# Antibody Fv variants against an HMA domain-containing protein

The target was an HMA domain-containing protein from Acetobacteraceae.

Target sequence: MSETLVLPLTGLKCDGCVRSLTRALEASPAIETATVTLDPPQAHIIFTGPALSREDCALLIQKAGFGTV

Starting Fv: VH: EVQLVQSGAEVKKPGASVKVSCKASGYTFTEYAMHWVRQAPGQGLEWIGGINPKFDYAYYRRKFQGRVTMTADTSTSTVYMELSSLRSEDTAVYYCARQDVDEVRPVKRLAYWGQGTLVTVSS VL: DVQVTQSPSSLSASVGDRVTITCRSSQSLYDPNLFFTLSWYLHKPGKAPQLLIYDTSIRASGVPDRFSGSGSGTDFTLTISSLQPEDFATYYCLQRVNAVWTFGQGTKVEIK

This is the structural model for those sequences.
Amino acid sequence: MSETLVLPLTGLKCDGCVRSLTRALEASPAIETATVTLDPPQAHIIFTGPALSREDCALLIQKAGFGTV
Amino acid sequence: EVQLVQSGAEVKKPGASVKVSCKASGYTFTEYAMHWVRQAPGQGLEWIGGINPKFDYAYYRRKFQGRVTMTADTSTSTVYMELSSLRSEDTAVYYCARQDVDEVRPVKRLAYWGQGTLVTVSS
Amino acid sequence: DVQVTQSPSSLSASVGDRVTITCRSSQSLYDPNLFFTLSWYLHKPGKAPQLLIYDTSIRASGVPDRFSGSGSGTDFTLTISSLQPEDFATYYCLQRVNAVWTFGQGTKVEIK
């Protein structure tokens, strides 16, 4: 079974940011898909193979310029 | 227009290392993973590994773990693959390939390829 | 690790022939949240590989409609409905499972 993670986001304001964050997350080998939404502001991540921890995903999102709750 | 331009051919001795570059243009470099694939003479294609250039995060096929390092330089839009402790069986053409993903259906595939770099390992 | 086996290893055919190449995976993985990533590539000597088919059956941009893909589970097929002179090449399937990409060993298509 694939593992999933939902992270609430802060600082996410526009569709361009949604696309950029989605693409950056999906370029990670461990991530199958990333569904990023503005309302509610969150990322729903589905992993392929070994999942990243919540903390590691939060760090990736922070490197992309956004916050997590 | 997406382009991937690789560095030129290399001749190395066993035990040495090689670093091949792949310069990307025509797209947002940090939004797409980059992969390396090789073909030894008389052999099929073999995937080596891939890198997320946004996070400089790489993942390798097990047989290459410990001998390969992939890095990205976002300021020059360039990915590097370094292979160490070279053997004669590492003689191959090495390709970089961009991972594509559709916005609607996120199916991953290798859509754009560099021209290839011949690495020859000979005593 | 997944092993991927193509059949045949080589074939000879005439222009206009229907050509069928098969790709068999050592594992069938089902997960409702994952996309099985099976794609087909054409590779000619001295040239970079070219994507033909992805997601089992979707033709890449610019690929002629004589190329089609099908399959499910462990068994997948590339069909060339009417072989053309430019179709001389080695064909590879590619499967991605658990972030690992595995090519089949290749099928060399030669014109008689």
């Amino acid at each position: 079974m694939s593992e999933t993670l939902v992270l609430p986001l802060t600082g996410l304001k526009c569709d361009g940011c949604v696309r950029s964050l989605t693409r950056a997350l999906e370029a990670s080998p461990a991530i199958e898909t990333a569904t990023v939404t503005l309302d509610p502001p969150q990322a729903h991540i589905i992993f392929t193979g070994p999942a990243l921890s919540r903390e590691d995903c939060a760090l990736l999102i922070q490197k992309a310029g956004f916050g997590t709750v | 227009e997406v382009q991937l331009v690789q560095s030129g051919a290399e001749v190395k001795k066993p035990g040495a290392s090689v670093k091949v570059s792949c310069k990307a243009s025509g797209y947002t470099f940090t939004e797409y993973a980059m992969h390396w694939v090789r073909q030894a003479p008389g052999q099929g294609l073999e995937w080596i590994g891939g890198i997320n250039p946004k996070f400089d995060y790489a993942y390798y096929r097990r047989k290459f773990q410990g001998r390969v390092t992939m890095t990205a330089d976002t300021s020059t839009s360039t990915v590097y693959m370094e292979l160490s402790s070279l053997r004669s069986e590492d003689t191959a053409v090495y390709y970089c390939a961009r991972q594509d993903v559709d916005e609607v259906r996120p199916v991953k595939r290798l859509a754009y390829w560099g021209q290839g770099t011949l690495v020859t390992v000979s005593s | 690790d997944v092993q991927v086996t193509q059949s045949p290893s080589s074939l000879s055919a005439s222009v206009g022939d229907r050509v069928t190449i098969t790709c068999r995976s050592s594992q069938s993985l089902y997960d409702p949240n994952l996309f099985f990533t099976l794609s087909w590539y054409l590779h000619k000597p001295g040239k970079a590989p070219q994507l033909l088919i992805y997601d089992t059956s979707i033709r890449a941009s610019g690929v002629p409609d004589r190329f089609s893909g099908s399959g499910s589970g462990t068994d997948f097929t590339l069909t060339i409905s009417s072989l053309q002179p430019e179709d001389f090449a080695t064909y590879y399937c590619l499967q991605r499972v658990n972030a690992v990409w595995t090519f089949g060993q290749g099928t060399k298509v030669e014109i008689k």

All structures and effects on binding described here were computed, and none was measured.

## The heavy and light CDRs

Round 1 combined heavy p.Ala33Pro/light p.Trp101Tyr (numbering is sequential along each chain). Heavy Ala33 rested on target Ala27, while light Trp101 had no consistent contact with the target. The pair was predicted to be strongly unfavorable for binding. No reliable pose emerged, and the two changes could not be judged separately.

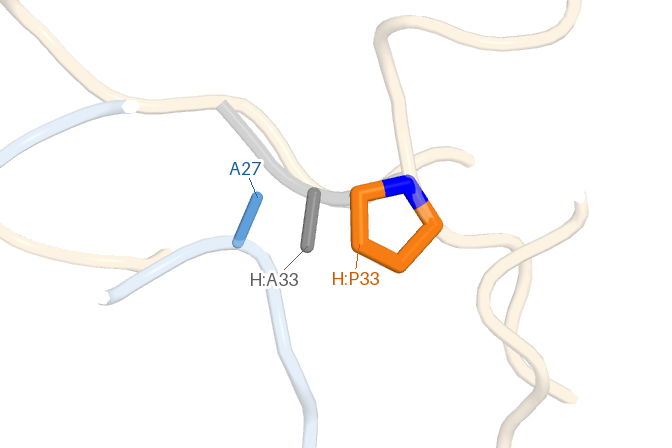
Heavy p.Ala33Pro beside target Ala27, with the old side chain gray, the new one orange and the target blue. These views use one predicted model apiece and draw its polar contacts as dashes; the discussion ignores those that don't recur across predictions.

Round 2 tried heavy p.Asn52Gln in CDR-H2, where the asparagine touched target Ala27 and Ser28 and hydrogen-bonded to Ser28 and the Ala24 backbone. The prediction: a much worse binder. The glutamine's contacts were uncertain, but since it kept the amide, its extra length may have been the problem.

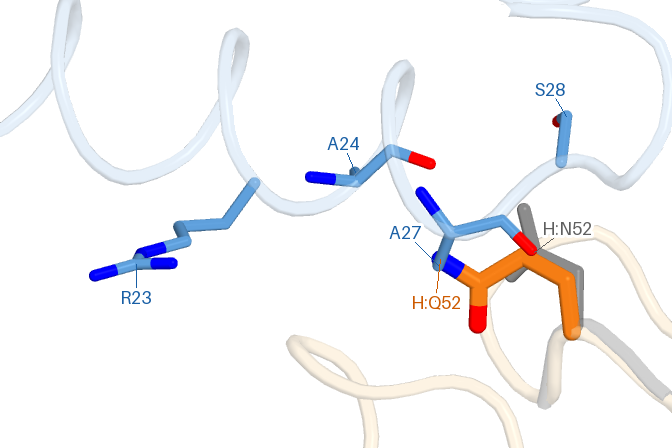
Heavy p.Asn52Gln laid onto the parent pose, with target Arg23, Ala24, Ala27 and Ser28.

Round 3 made light p.Leu34Tyr, replacing a CDR-L1 leucine that lay against target Ser2 and Glu32. Bearing this change, the Fv was expected to bind far less strongly. It could not be placed with confidence, so crowding by the larger ring was only a guess.

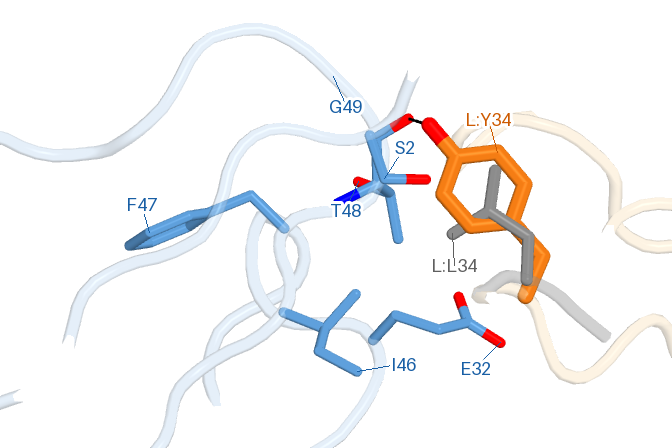
Light p.Leu34Tyr with target Ser2, Glu32 and Ile46 through Gly49.

Round 4 introduced light p.Ala99Gln in CDR-L3, where the alanine just grazed target Pro29 and Thr48. Its computed effect was unfavorable for binding. There was no trustworthy structure to explain the loss.

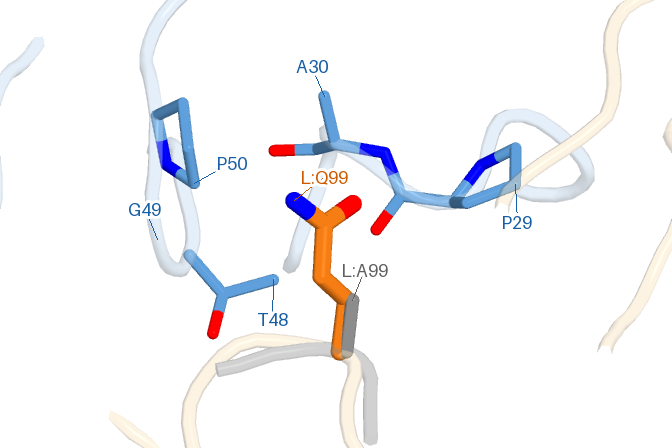
Light p.Ala99Gln near target Pro29, Ala30 and Thr48.

Round 5 paired heavy p.Glu31Asp/light p.Leu34Asn. The glutamate leaned on target Arg23, and the leucine on target Ser2 and Glu32. Together the changes were modelled as very unfavorable for binding, and the pose was unresolved. A shorter acid, a less hydrophobic CDR-L1, or both could have been responsible.

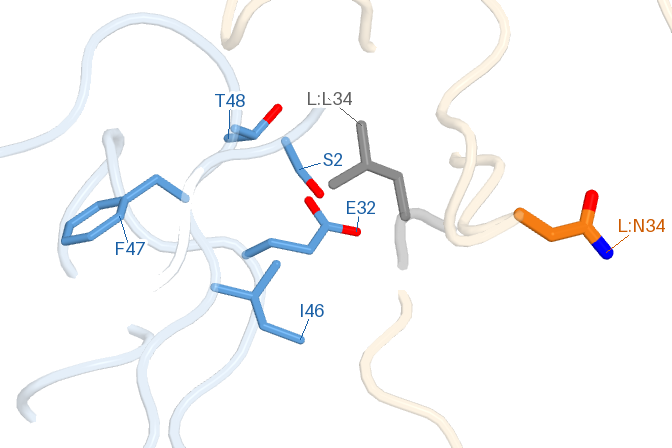
Light p.Leu34Asn laid onto the parent pose, near target Ser2, Glu32 and Thr48.

Round 6 tested heavy p.Lys108Ala in CDR-H3. The lysine hydrogen-bonded to the backbone of target Ile31 and Glu32. The computed result: a far worse binder. No dependable complex was obtained, but a methyl group cannot donate hydrogen bonds to backbone carbonyls, so the change probably removed an anchor.

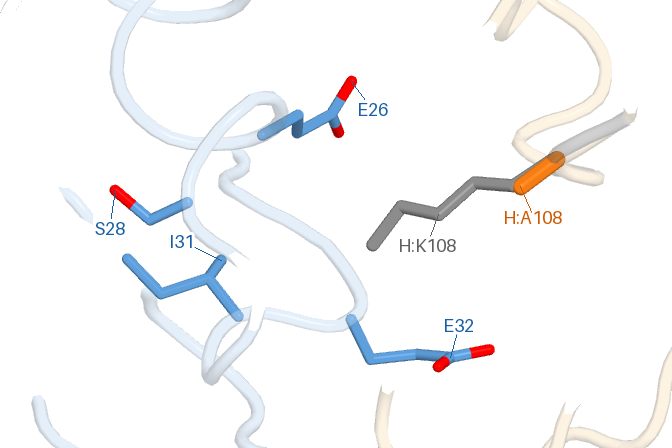
Heavy p.Lys108Ala superimposed on the parent pose, with target Glu26, Ser28, Ile31 and Glu32.

In round 7, heavy p.Pro106Asn replaced a proline that sat against target Thr33. With this change, the Fv was predicted to bind less strongly. The asparagine still touched Thr33, and heavy Glu31 gained a hydrogen bond to target Ser20 and a salt bridge to target Arg23. However, light Asp31 lost its hydrogen bonds to target Ser2, which may have outweighed those gains.

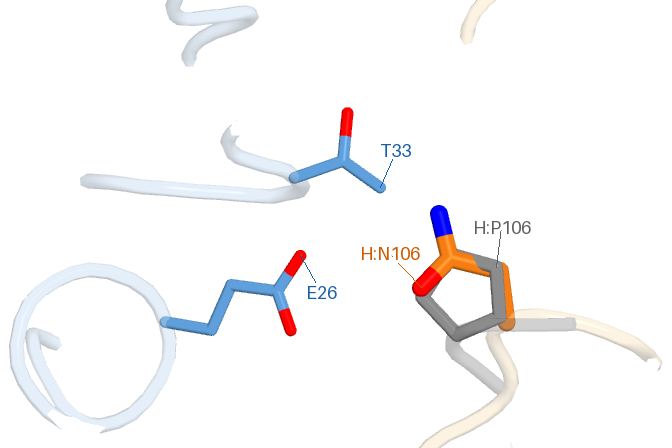
Heavy p.Pro106Asn with target Glu26 and Thr33.

Round 8 made light p.Asn98Leu, at a residue in contact with target Gly49. The modelled effect on binding was strongly unfavorable. The binding geometry was uncertain, though a hydrophobic side chain may have been a poor partner for the polar backbone of that target loop.

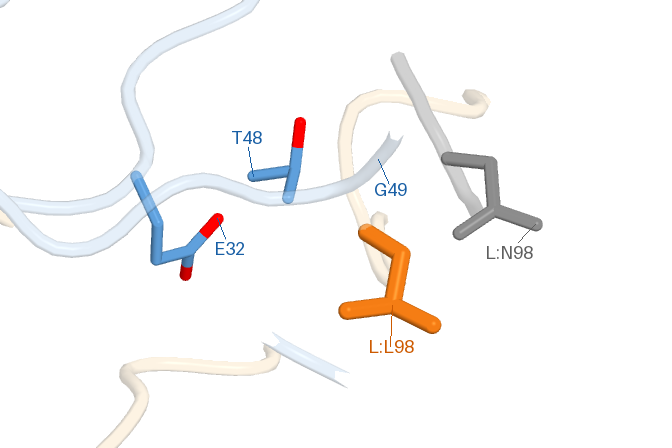
Light p.Asn98Leu with target Glu32, Thr48 and Gly49.

Round 9 tried heavy p.Asn52Ala, removing the amide that bonded to target Ser28 and the Ala24 backbone. The change was predicted to be favorable for binding, and this variant replaced the starting Fv as the parent sequence. The alanine touched only target Ala27, while heavy Phe55 reached target Leu25 and heavy Glu31 formed a salt bridge with target Arg23. Read alongside the glutamine result, this suggested that a small residue let the loops settle against the target helix, which was worth more than the lost hydrogen bonds.

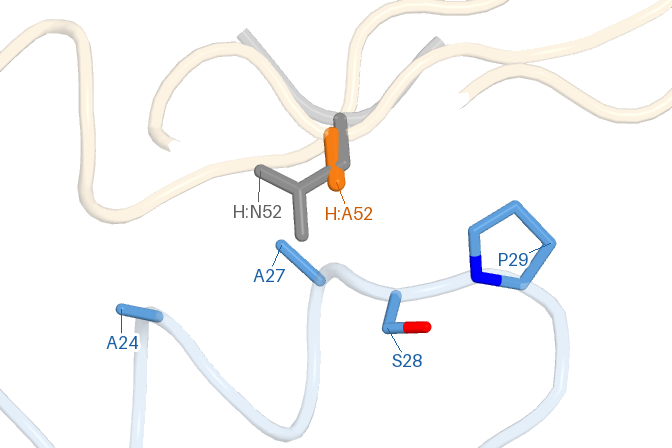
Heavy p.Asn52Ala with target Ala24, Ala27, Ser28 and Pro29.

## CDR-H1 and CDR-L1

Round 10 introduced heavy p.Tyr32Gln, where the tyrosine hydrogen-bonded to target Arg23. The prediction: a much worse binder than the new parent sequence. No convincing pose was found. Glutamine can also form hydrogen bonds, so the ring's reach and rigidity may have been what mattered.

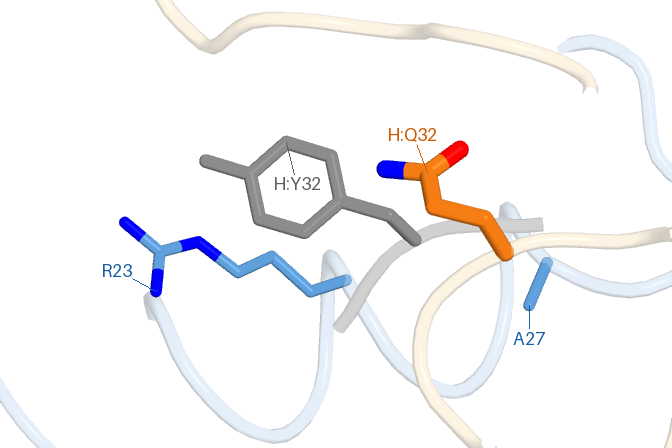
Heavy p.Tyr32Gln with target Arg23 and Ala27.

Round 11 tested light p.Asp31Thr. The aspartate lay against target Met1 and Ser2 and hydrogen-bonded to the latter. Carrying threonine, the Fv was expected to bind less strongly. The new residue made no lasting contact, light Leu34 left target Ser2, and light Phe35 lost its backbone hydrogen bond to target Glu32. The carboxylate had probably helped hold the whole loop against the target's N-terminus.

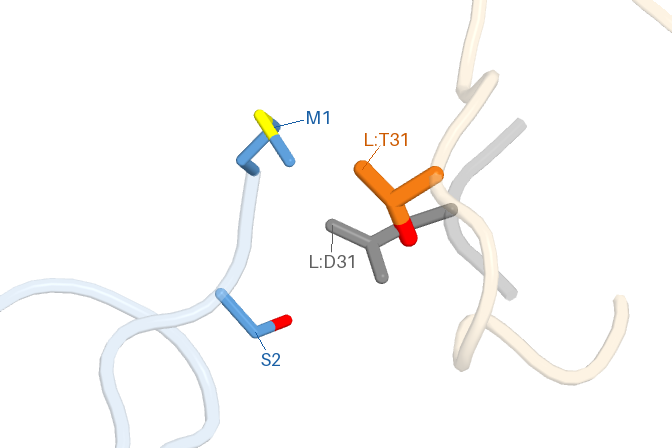
Light p.Asp31Thr with target Met1 and Ser2.

Round 12 made light p.Leu34Asn on its own, with the leucine now touching target Ser2, Glu32 and Thr48. The computed effect was unfavorable for binding. The asparagine did not stay in contact, light Asp31 lost some of its hold on target Met1 and Ser2, and light Asn33 came off target Ile46. Asparagine is roughly leucine's shape but polar, so nonpolar packing seemed to help seat this loop.

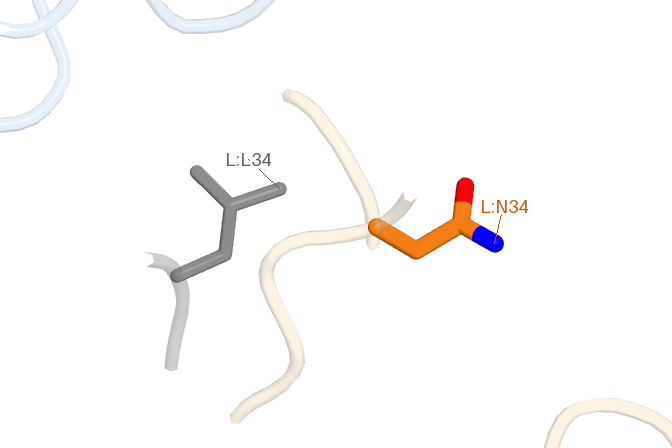
Light p.Leu34Asn, with the parent Fv laid onto the new pose and no target residue close enough to draw.

## CDR-H3 and the target strand

In round 13, heavy p.Pro106Lys replaced the proline next to target Thr33. The change was modelled as favorable for binding and entered the parent sequence. The lysine kept the Thr33 contact and added a salt bridge to target Glu26 and a hydrogen bond to the target Ala34 backbone. Meanwhile, heavy Glu103 lost its salt bridge to target Arg19, and light Asn98 left target Gly49. Length and positive charge likely let lysine link the target's helix and strand, as the short, neutral asparagine had not.

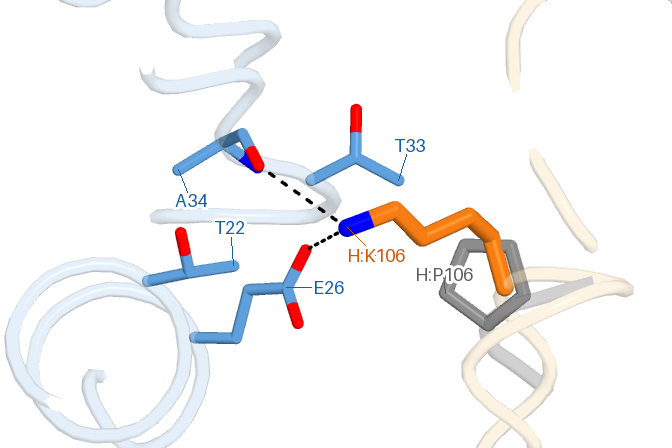
Heavy p.Pro106Lys with target Thr22, Glu26, Thr33 and Ala34.

## Around CDR-H2 and the target helices

Round 14 tried heavy p.Phe55Met. The ring lay among target Ala24, Leu25, Ser28, Leu60 and Lys63. The computed result: a worse binder. Methionine kept Ala24, Leu25 and Leu60 and hydrogen-bonded through its backbone to Lys63, but no longer packed against Ser28 or Lys63. Heavy Lys54 also traded target Ala24 for Lys63. A flexible chain apparently filled the space between the helices less well than a flat ring.

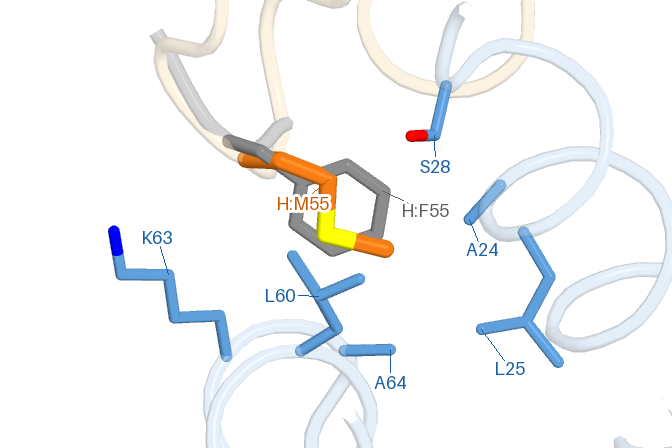
Heavy p.Phe55Met with target Ala24, Leu25, Ser28, Leu60, Lys63 and Ala64.

Round 15 replaced the same helix-spanning ring through heavy p.Phe55Val. Bearing valine, the Fv was predicted to bind far less strongly. This residue reached only target Leu60 and Lys63, with a backbone hydrogen bond to the latter. Heavy Glu31 stopped packing against target Ser20, and heavy Lys106 lost its bond to target Ala34. Valine was probably too short to bridge the helices.

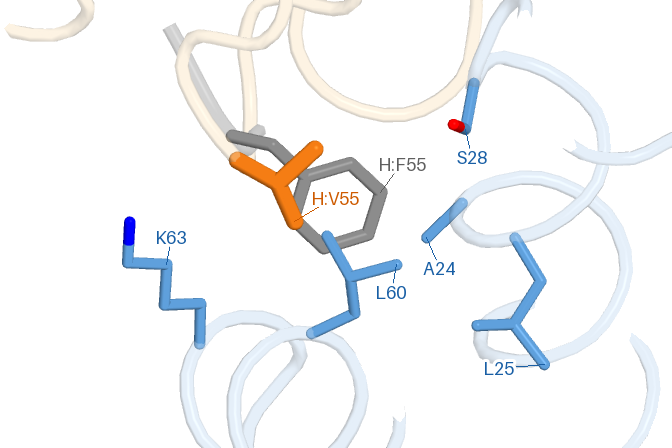
Heavy p.Phe55Val with target Ala24, Leu25, Ser28, Leu60 and Lys63.

Round 16 combined heavy p.Ala33Lys/p.Lys54Leu. The alanine contacted target Ala27, and the original lysine contacted target Ala24 and Ala64. The expected effect on binding was strongly unfavorable. The complex was too uncertain to interpret, although a long, charged residue might not have fitted in the alanine's place.

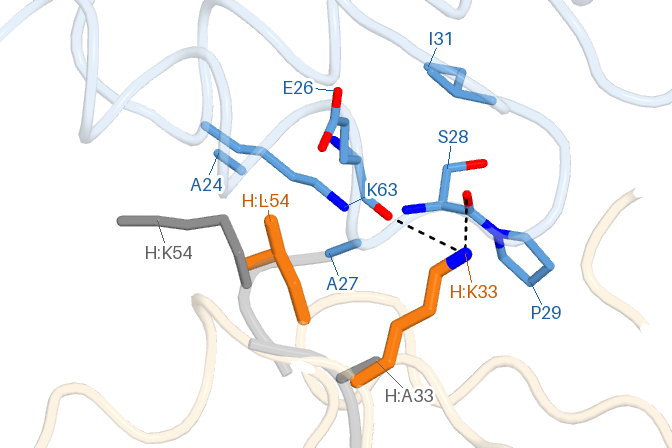
Heavy p.Ala33Lys/p.Lys54Leu with target residues including Ala24, Ala27 and Lys63.

Round 17 combined heavy p.Lys54Leu/p.Tyr59Ala, replacing the lysine beside target Ala24 and Ala64 and a tyrosine resting on target Pro29. The pair was predicted to be favorable for binding, and both changes joined the parent sequence. The leucine met target Lys63 and Ala64, and the alanine still touched Pro29. Across the interface, light Phe35 gained target Ser2 and Ile46, light Leu34 lost target Ser2 and Glu32, and light Asn33 moved its hydrogen bond from target Ser2 to the Met1 backbone.

Removing a positive charge near target Lys63 may have helped, but neither change was tested alone. Since leucine was tolerated here, heavy p.Ala33Lys became the likelier cause of the loss in round 16.

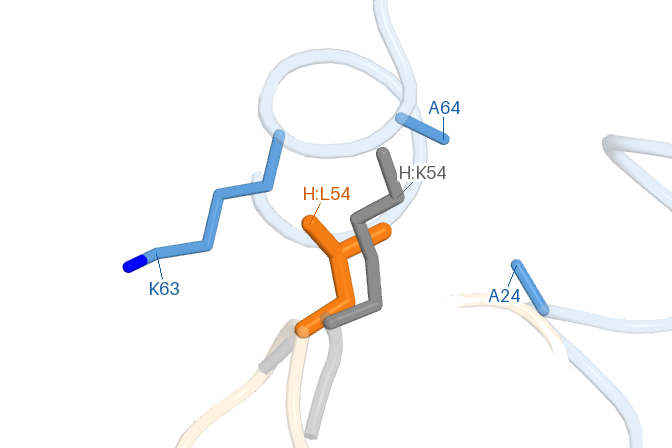
Heavy p.Lys54Leu with target Ala24, Lys63 and Ala64.

Round 18 made heavy p.Ala52Phe, where the alanine touched only target Ala27. The prediction: a worse binder. The ring contacted target Ala27, Ser28, Pro29 and Leu60, but the pose shifted. Heavy Phe55 picked up target Asp56, while heavy Glu31 lost contacts with target Ser20 and Arg23. The added bulk seemed to gain local packing at the cost of displacing CDR-H1.

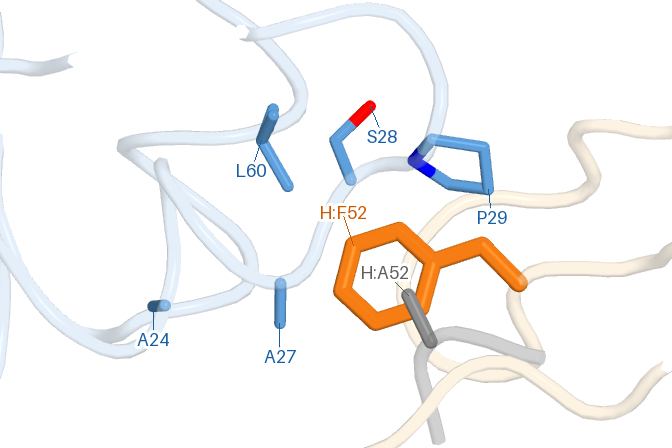
Heavy p.Ala52Phe with target Ala24, Ala27, Ser28, Pro29 and Leu60.

## The whole interface

The best-ranked variant came from round 17 and carried heavy p.Asn52Ala/p.Lys54Leu/p.Tyr59Ala/p.Pro106Lys, with the light chain unchanged. Its predicted binding was far better than that of the starting Fv, and its interface was modelled with confidence.

Final Fv: VH: EVQLVQSGAEVKKPGASVKVSCKASGYTFTEYAMHWVRQAPGQGLEWIGGIAPLFDYAAYRRKFQGRVTMTADTSTSTVYMELSSLRSEDTAVYYCARQDVDEVRKVKRLAYWGQGTLVTVSS VL: DVQVTQSPSSLSASVGDRVTITCRSSQSLYDPNLFFTLSWYLHKPGKAPQLLIYDTSIRASGVPDRFSGSGSGTDFTLTISSLQPEDFATYYCLQRVNAVWTFGQGTKVEIK

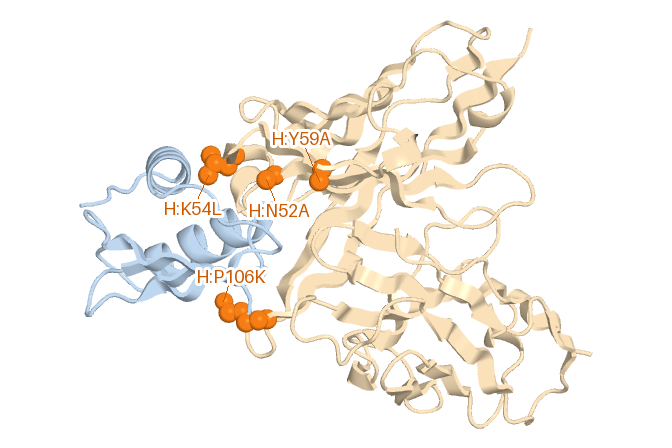
The final complex, with the target pale blue, the Fv pale orange and side chains that differ from the start as orange spheres.

Against the target helices, the predictions favored an aromatic ring at heavy 55, alanine at heavy 52 and probably heavy 33, and heavy Tyr32 to engage target Arg23, which also paired with heavy Glu31 and Glu103. Heavy Leu54 and Ala59 were favored as a pair. Along target Glu26 and the backbone from Ile31 to Ala34, the preference was for long, positive hydrogen-bond donors, supplied by lysines at heavy 106 and 108.

On the light chain, Phe35 and Arg96 engaged target Glu32 but were never varied. The predictions favored keeping light Asn98 polar and Ala99 small. They also favored light Asp31 and Leu34, although neither held a steady contact in the final complex. The changes they argued against were added bulk at heavy 52, a smaller side chain at heavy 55, and loss of the tyrosine at heavy 32 or the lysine at heavy 108.